Interviewer: The target is the pilus assembly protein HicB from Secundilactobacillus: MTTQDHLGNDIELNLTLDAQLYSRLTAIAADKGLPLNAYIVSVLEQVKVSETFEKRQVIGQQVTGRALAADDLVSVAGIYYRYQLADQRPVDPSAKYVVIAANGNSLTLRQL

The starting binder is an antibody Fv: VH: EVQLVESGGGLVQPGGSLRLSCAASGFTLSGYSMHWVRQAPGKGLEWVASIMTLVGRTSYADSVKGRFTISADTSKNTAYLQMNSLRAEDTAVYYCARLQRGEDGSPYLAYWGQGTLVTVSS VL: DIQMTQSPSSLSASVGDRVTITCRASQSIDILLAWYQQKPGKAPKLLIYSASTLQSGVPSRFSGSRSGTDFTLTISSLQPEDFATYYCQQLLSKPLTFGQGTKVEIK

The two are predicted to dock like this:
């Protein structure tokens, strides 16, 4: 990986996937009209070297509005963060939110 | 078996201080938000304070802010409520409770201790 | 702050009666409401969370429902052990406020 491979440089990996994950990825790939392998590669190609590892792990994660109730912090991937809502409206407990930015211990959440 | 046991209540003069303890067993305190709820004699329930124990984030009702301090000692699996500048209106049974969340993230107070009585009187 | 208005403040009923207790939230709280039972000298006991979900070990004669900001606890057939005070609580935002309570007395 750290060096450019020669021509014909595809590398094969054997992965063991949880059955539920496999089913979800297969459904998404079918919806996009892609072979599963091509879809998985397209997701992996979105990993960018220029961002911190920590920020990359949380962006795109989803939380329920109900998980934002009662406490001032939200748990994402086992870590508590402060949060702000992108639209600056009150929490809608019936909605879902996605992490669109991470700045230190603070997340920006957008309602889906 | 989840259990919460409060202690440290008693009779104290106005302006005095007390520290309440909430000893937890059957679970590790660090994974939960812990809450204090009080009930004055013959009255309803009033939320007082909470702590998110893993990170130490605290919150207080306006009626106690600046006078009460909630804390936790994870090595002793115990939450505390330090009550300073006590007033007659702080007379109540003080309960500790553990916040629980359902699968959809919905919070609720599932486990309660037996309560400890604090009486503030001249 | 979110106010919880609970009614009635007390009621008397006979064993076997259907009993209904209501709470109104001062603003939308979605389903984030719990019902508690408290007997004299005892801690509150959770009956219902998320407006209508029955806590494990609670008898099926207890049920909860929601219409907008109005919430109802129903006891379908009152039993002698149901003599208690009942409280609702909102769990959307701090302070996590309670209703004033409803005392249920057995005739």
């Amino acid at each position: 990986m750290t060096t450019q491979d020669h021509l014909g440089n595809d590398i094969e990996l054997n992965l063991t996937l949880d059955a539920q994950l496999y089913s979800r990825l297969t459904a998404i790939a079918a919806d996009k009209g892609l072979p599963l392998n091509a879809y998985i590669v397209s997701v992996l190609e979105q990993v960018k070297v220029s961002e911190t590892f920590e920020k990359r792990q949380v962006i795109g994660q989803q939380v329920t509005g109900r998980a934002l109730a009662a406490d001032d912090l939200v748990s994402v991937a086992g870590i508590y963060y402060r949060y702000q809502l992108a639209d600056q409206r009150p929490v809608d407990p019936s909605a879902k939110y996605v992490v669109i930015a991470a700045n230190g211990n603070s997340l920006t959440l957008r309602q889906l | 078996e989840v259990q919460l046991v409060e202690s440290g209540g008693g009779l104290v003069q106005p302006g005095g201080s007390l520290r309440l303890s909430c000893a937890a067993s059957g679970f590790t305190l660090s994974g939960y938000s812990m809450h204090w709820v009080r009930q004055a004699p013959g009255k309803g329930l009033e939320w007082v304070a909470s702590i998110m124990t893993l990170v130490g984030r605290t919150s207080y009702a306006d009626s106690v802010k600046g006078r009460f301090t909630i804390s936790a000692d994870t090595s002793k699996n115990t939450a505390y409520l330090q009550m300073n500048s006590l007033r007659a209106e702080d007379t109540a049974v003080y309960y500790c409770a553990r916040l629980q969340r359902g699968e959809d993230g919905s919070p609720y107070l599932a486990y309660w201790g037996q309560g400890t009585l604090v009486t503030v009187s001249s | 702050d979110i106010q919880m208005t609970q009614s009635p403040s007390s009621l008397s009923a006979s064993v076997g009666d259907r009993v209904t207790i209501t709470c109104r939230a001062s603003q939308s709280i979605d389903i984030l409401l719990a019902w508690y039972q408290q007997k004299p000298g005892k801690a509150p006991k959770l009956l219902i969370y998320s407006a209508s979900t029955l806590q494990s070990g609670v008898p099926s004669r207890f049920s909860g429902s929601r219409s907008g900001t109005d919430f109802t606890l129903t006891i379908s057939s009152l039993q002698p052990e149901d003599f208690a005070t009942y409280y609702c609580q909102q769990l959307l935002s701090k302070p996590l406020t309670f209703g004033q309570g409803t005392k249920v007395e057995i005739k």

Where do they meet?

Designer: Around the target's Ala69 to Asp72 loop, with Thr64, Arg66, Ala67, Leu73, Tyr80, Pro93 and Ser94 nearby. VH and VL both contribute, each numbered sequentially along its chain. All structures and binding effects here are computed estimates that only experiments could confirm.

Interviewer: The first step is VL Leu92Arg. The leucine rests against the target's Pro93 and shares a backbone hydrogen bond with Ala70. What's the predicted effect on binding?

Designer: Neutral. Arginine keeps both contacts and adds a hydrogen bond to the target's Val91 backbone, apparently worth little. The starting design remains the baseline.

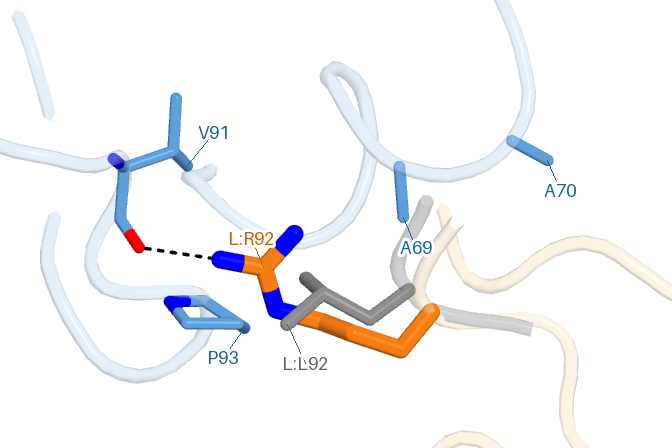
VL Leu92Arg, with the old side chain gray, the new one orange, and the target's Ala70, Val91 and Pro93 blue. Dashes in these pictures mark polar contacts in a single prediction; the description keeps to bonds found in a majority of the models.

Interviewer: Next come VH Leu54Phe and VH Pro107Glu. Leu54 touches the target's Tyr80, and Pro107 covers Ala69 and Ala70. Does predicted affinity rise or fall?

Designer: It falls sharply, and the variant cannot be placed reliably. Glutamate may suit those nonpolar alanines poorly, but either mutation could be responsible.

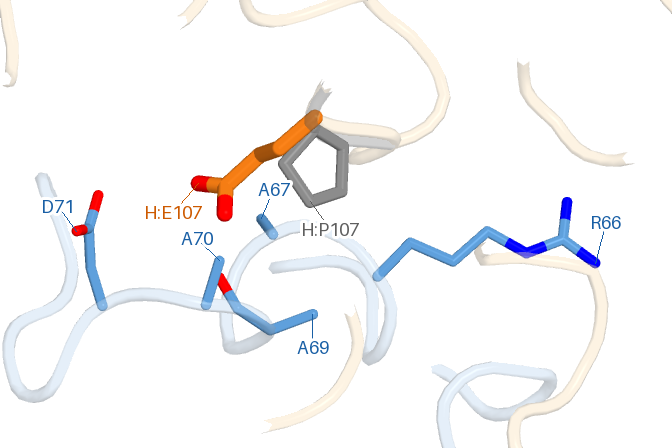
VH Pro107Glu near the target's Ala69, Ala70 and Asp71, with the variant overlaid on the earlier pose.

Interviewer: Take VH His35Lys with VH Arg57Phe. His35 has no stable contact, while Arg57 forms a salt bridge with the target's Asp72. Is the modelled binder stickier?

Designer: Yes, stickier, and this becomes the baseline. Lys35 pairs with the target's Asp71, and Phe57 lies against Asp71 and Leu73. VL Lys94 now bridges to Asp72, and VL Leu91 gains a backbone bond to Ala70. Both acids thus have lysine partners, which probably helps, though the mutations' shares can't be separated.

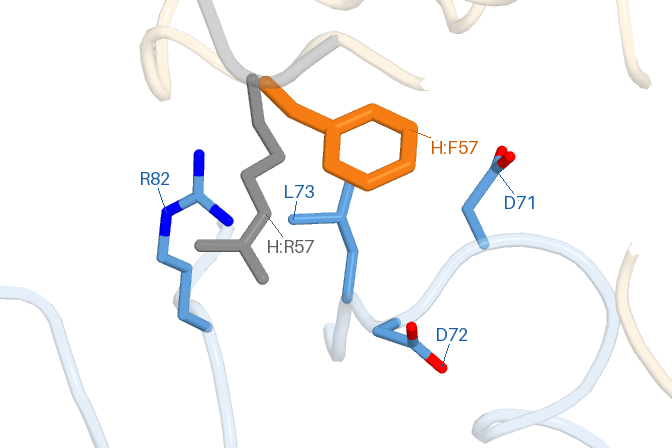
VH Arg57Phe by the target's Asp71, Asp72 and Leu73, with the old binder overlaid on the new pose.

Interviewer: VL Ile31Trp replaces a residue nestled against the target's Arg66. What effect is expected?

Designer: Negative. Tryptophan only grazes Arg66, so the compact isoleucine seems to fit better and stays.

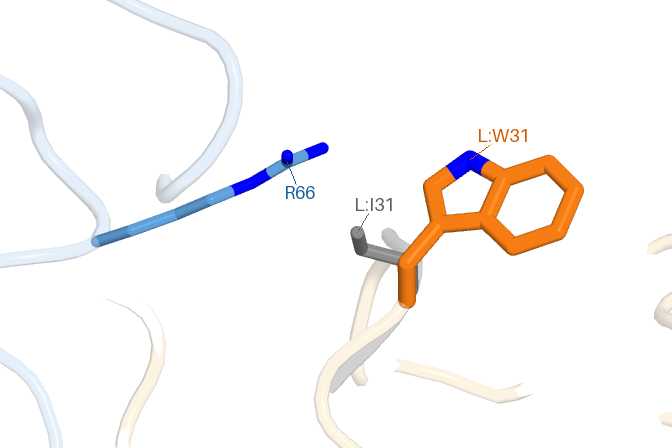
VL Ile31Trp beside the target's Arg66.

Interviewer: VH Thr53Ser changes a residue with no persistent target contact. Tell me whether it gains or loses predicted affinity.

Designer: It gains affinity and joins the baseline. Serine makes no steady contact either, so the contacts offer no explanation.

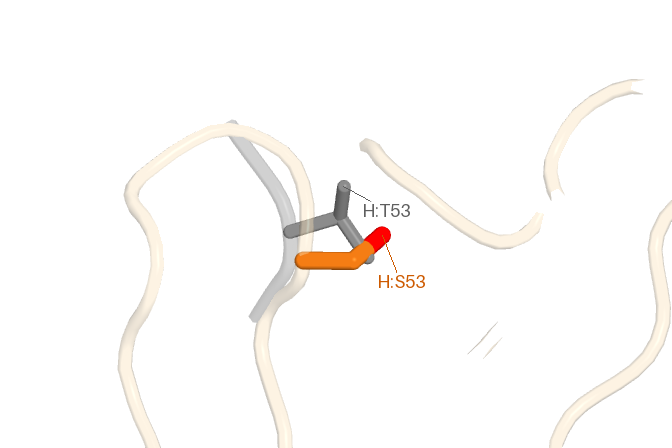
VH Thr53Ser, with no target residue close enough to show.

Interviewer: Now VH Phe57Tyr and VH Ser106Gln. Phe57 lies across the target's Asp71, Asp72 and Leu73, and Ser106 brushes Arg66. Do they make the binder stickier in the model?

Designer: Yes, and both enter the baseline. Tyrosine preserves the ring contacts and adds a hydrogen bond to Asp72's backbone, while Gln106 still only brushes Arg66. That bond is a plausible cause, but neither mutation is tested alone.

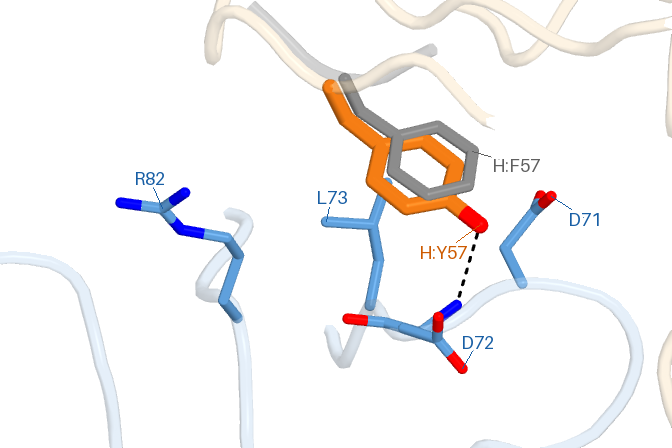
VH Phe57Tyr against the target's Asp71, Asp72 and Leu73.

Interviewer: VL Leu92Val shortens the residue that meets the target's Ala70 and Pro93. What's the computed effect?

Designer: Neutral, so leucine stays. Valine retains both contacts, and VL Asp30 picks up the target's Ser94. Since the Ala70 bond uses the backbone, it plausibly tolerates different side chains.

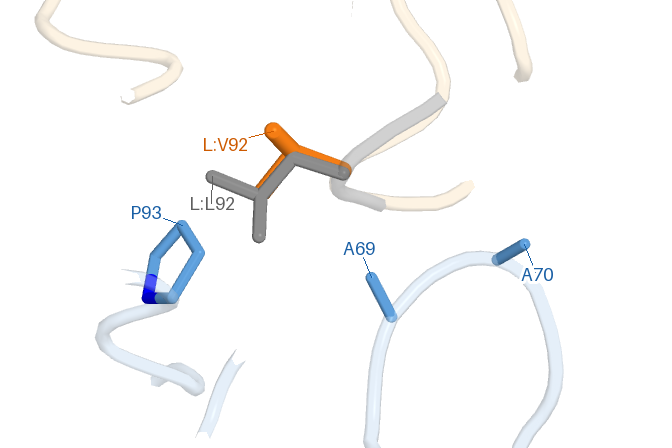
VL Leu92Val near the target's Ala70 and Pro93, with the old binder overlaid on the new pose.

Interviewer: Consider VH Gly105Asp with VL Leu96Trp. Gly105 skims the target's Thr64, Arg66 and Ala67, and Leu96 sits against Ala70. Is affinity predicted to be gained or lost?

Designer: Lost, by a wide margin. Asp105 touches Ala67, Trp96 spans Ala70 and Asp71, and further contacts appear along that loop. But VH Asp104 loses its bond to Thr64 and its salt bridge to Arg66, and VH Pro107 leaves Ala69. Added bulk at either position may displace CDR-H3.

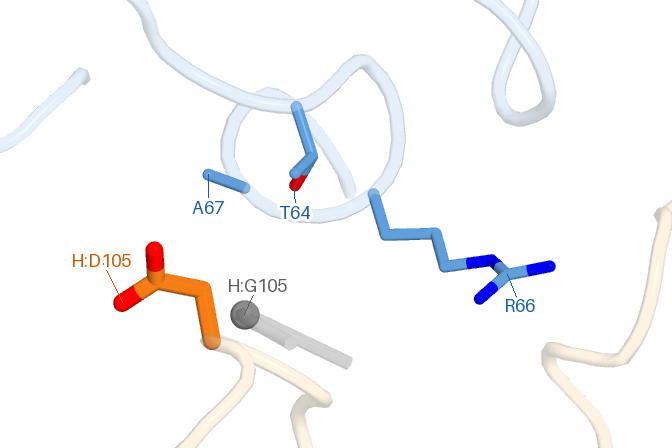
VH Gly105Asp beside the target's Thr64, Arg66 and Ala67.

Interviewer: What about VH Gly105Pro with VL Leu92Asp? Again the glycine skims the target's Thr64, Arg66 and Ala67, and the leucine meets Ala70 and Pro93. Stickier, by prediction?

Designer: No, far less sticky, with no trustworthy binding position. Proline could distort CDR-H3, or aspartate could be unwelcome near the target's acidic loop. Both variants lacking Gly105 fare badly, but each carries another mutation.

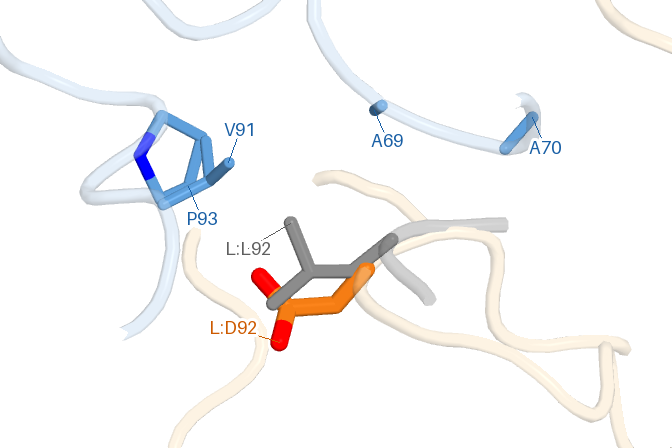
VL Leu92Asp near the target's Ala70, Val91 and Pro93, with the variant overlaid on the earlier pose.

Interviewer: Then VH Asp104Phe and VL Leu91Lys. Asp104 touches the target's Thr64, bonds to it through the backbone, and pairs with Arg66. Leu91 has a backbone bond to Ala70. What's the predicted effect?

Designer: Strongly negative. Both backbone bonds survive, but phenylalanine cannot form the salt bridge, and VH Arg101 loses its hydrogen bond to Arg66's backbone. I suspect the missing acid, although Lys91 may contribute.

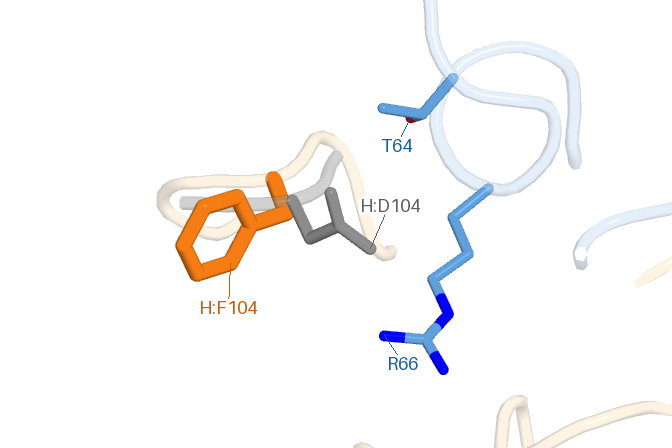
VH Asp104Phe beside the target's Thr64 and Arg66.

Interviewer: VL Asp30Gln alters a residue that forms a salt bridge with the target's Arg66 and touches Pro93. Does modelled affinity go up or down?

Designer: Far down. Glutamine hydrogen-bonds to Arg66 and touches Pro93 and Ser94, but the charge pairing is gone, and VH Arg101 again loses Arg66's backbone. As a lone mutation, it is the clearest hint that Arg66 needs a negative partner.

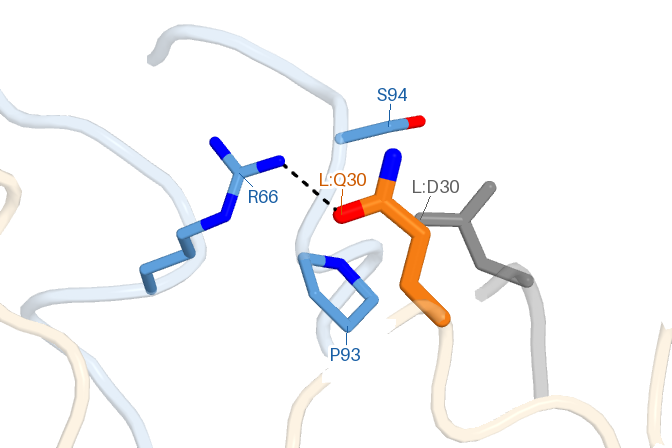
VL Asp30Gln near the target's Arg66, Pro93 and Ser94.

Interviewer: VL Ser93Trp enlarges a residue in faint contact with the target's Ala70. Should we expect a stickier binder?

Designer: No, less sticky in the model. Tryptophan reaches the target's Asp72, where a large ring might hinder water's access to the charge, but that is speculation. Serine stays.

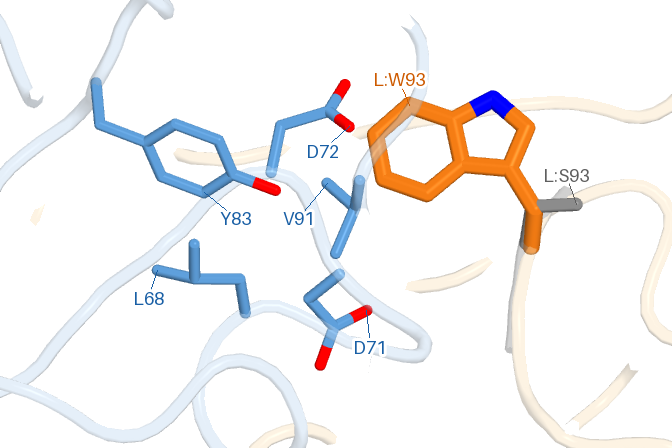
VL Ser93Trp near the target's Asp71, Asp72 and Val91.

Interviewer: Take VH Ser50Thr with VL Leu92Ile. Ser50 grazes the target's Asp71, and Leu92 meets Ala70 and Pro93. The computed effect?

Designer: Negative. Both replacements keep those contacts, and hydrogen bonds even appear from VH Val55's backbone to the target's Arg82 and from VH Tyr57 to Asp72. The contacts don't account for the decline, and the baseline holds.

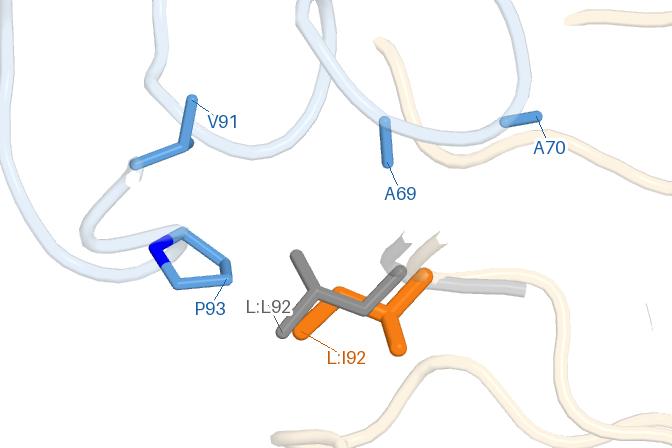
VL Leu92Ile beside the target's Ala70, Val91 and Pro93.

Interviewer: VH Ser33Asp and VH Lys35Arg both concern the target's Asp71, which takes a hydrogen bond from Ser33 and a salt bridge from Lys35. Does the variant gain or lose predicted affinity?

Designer: It loses affinity. Asp33 puts a negative charge beside Asp71, and Arg35 makes only glancing contact with Ala70 and Asp71. Repulsion and the lost salt bridge could each matter.

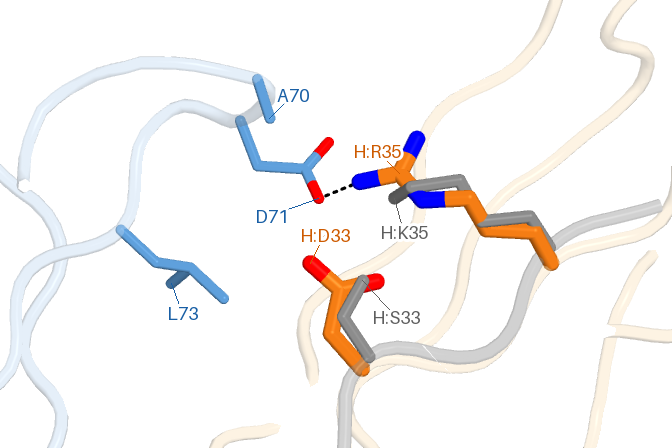
VH Ser33Asp and Lys35Arg near the target's Ala70, Asp71 and Leu73.

Interviewer: Which design comes out best overall?

Designer: The baseline from step six, carrying VH His35Lys, Thr53Ser, Arg57Tyr and Ser106Gln with VL unchanged. Its interface is confidently modelled, and it is predicted to bind far better than the start: VH: EVQLVESGGGLVQPGGSLRLSCAASGFTLSGYSMKWVRQAPGKGLEWVASIMSLVGYTSYADSVKGRFTISADTSKNTAYLQMNSLRAEDTAVYYCARLQRGEDGQPYLAYWGQGTLVTVSS VL: DIQMTQSPSSLSASVGDRVTITCRASQSIDILLAWYQQKPGKAPKLLIYSASTLQSGVPSRFSGSRSGTDFTLTISSLQPEDFATYYCQQLLSKPLTFGQGTKVEIK

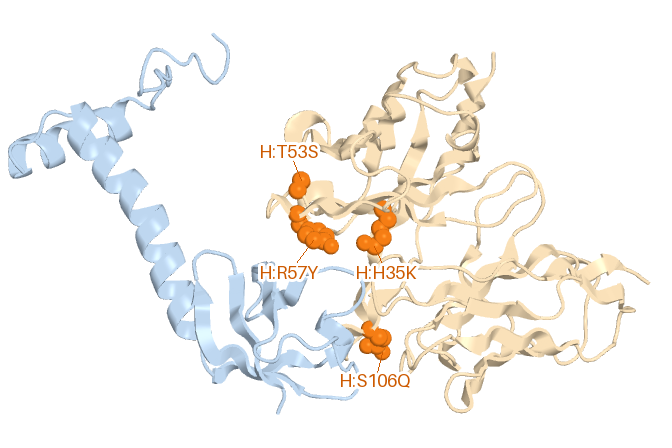
The final complex, with the target pale blue, the binder pale orange and side chains differing from the start as orange spheres.

Interviewer: So what does this target want from a binder?

Designer: The predictions favor matched charges. The target's Arg66 takes acids at VL 30 and probably VH 104, flanked by VL Ile31 and Leu32. Its Asp71 takes VH Ser33 and Lys35, and its Asp72 takes VL Lys94 and a tyrosine at VH 57.

Nonpolar side chains fill in around these: VH Met52 and Val55 on the target's Leu73 and Tyr80, and VH Pro107 and VL Leu96 on Ala70. VH Arg101 holds the target's backbone at Arg66, Ala67 and Ala69, while the backbones of VL 91 and 92 hold Ala70. VL 92 accepts leucine, valine or arginine, and serine is preferred to threonine at VH 53.

The predictions argue against neutralizing VL Asp30 or putting tryptophan at VL 31 or 93. Less certainly, since these come from paired mutations, they discourage an acid at VH 33 or 107, tryptophan at VL 96, and replacing VH Gly105.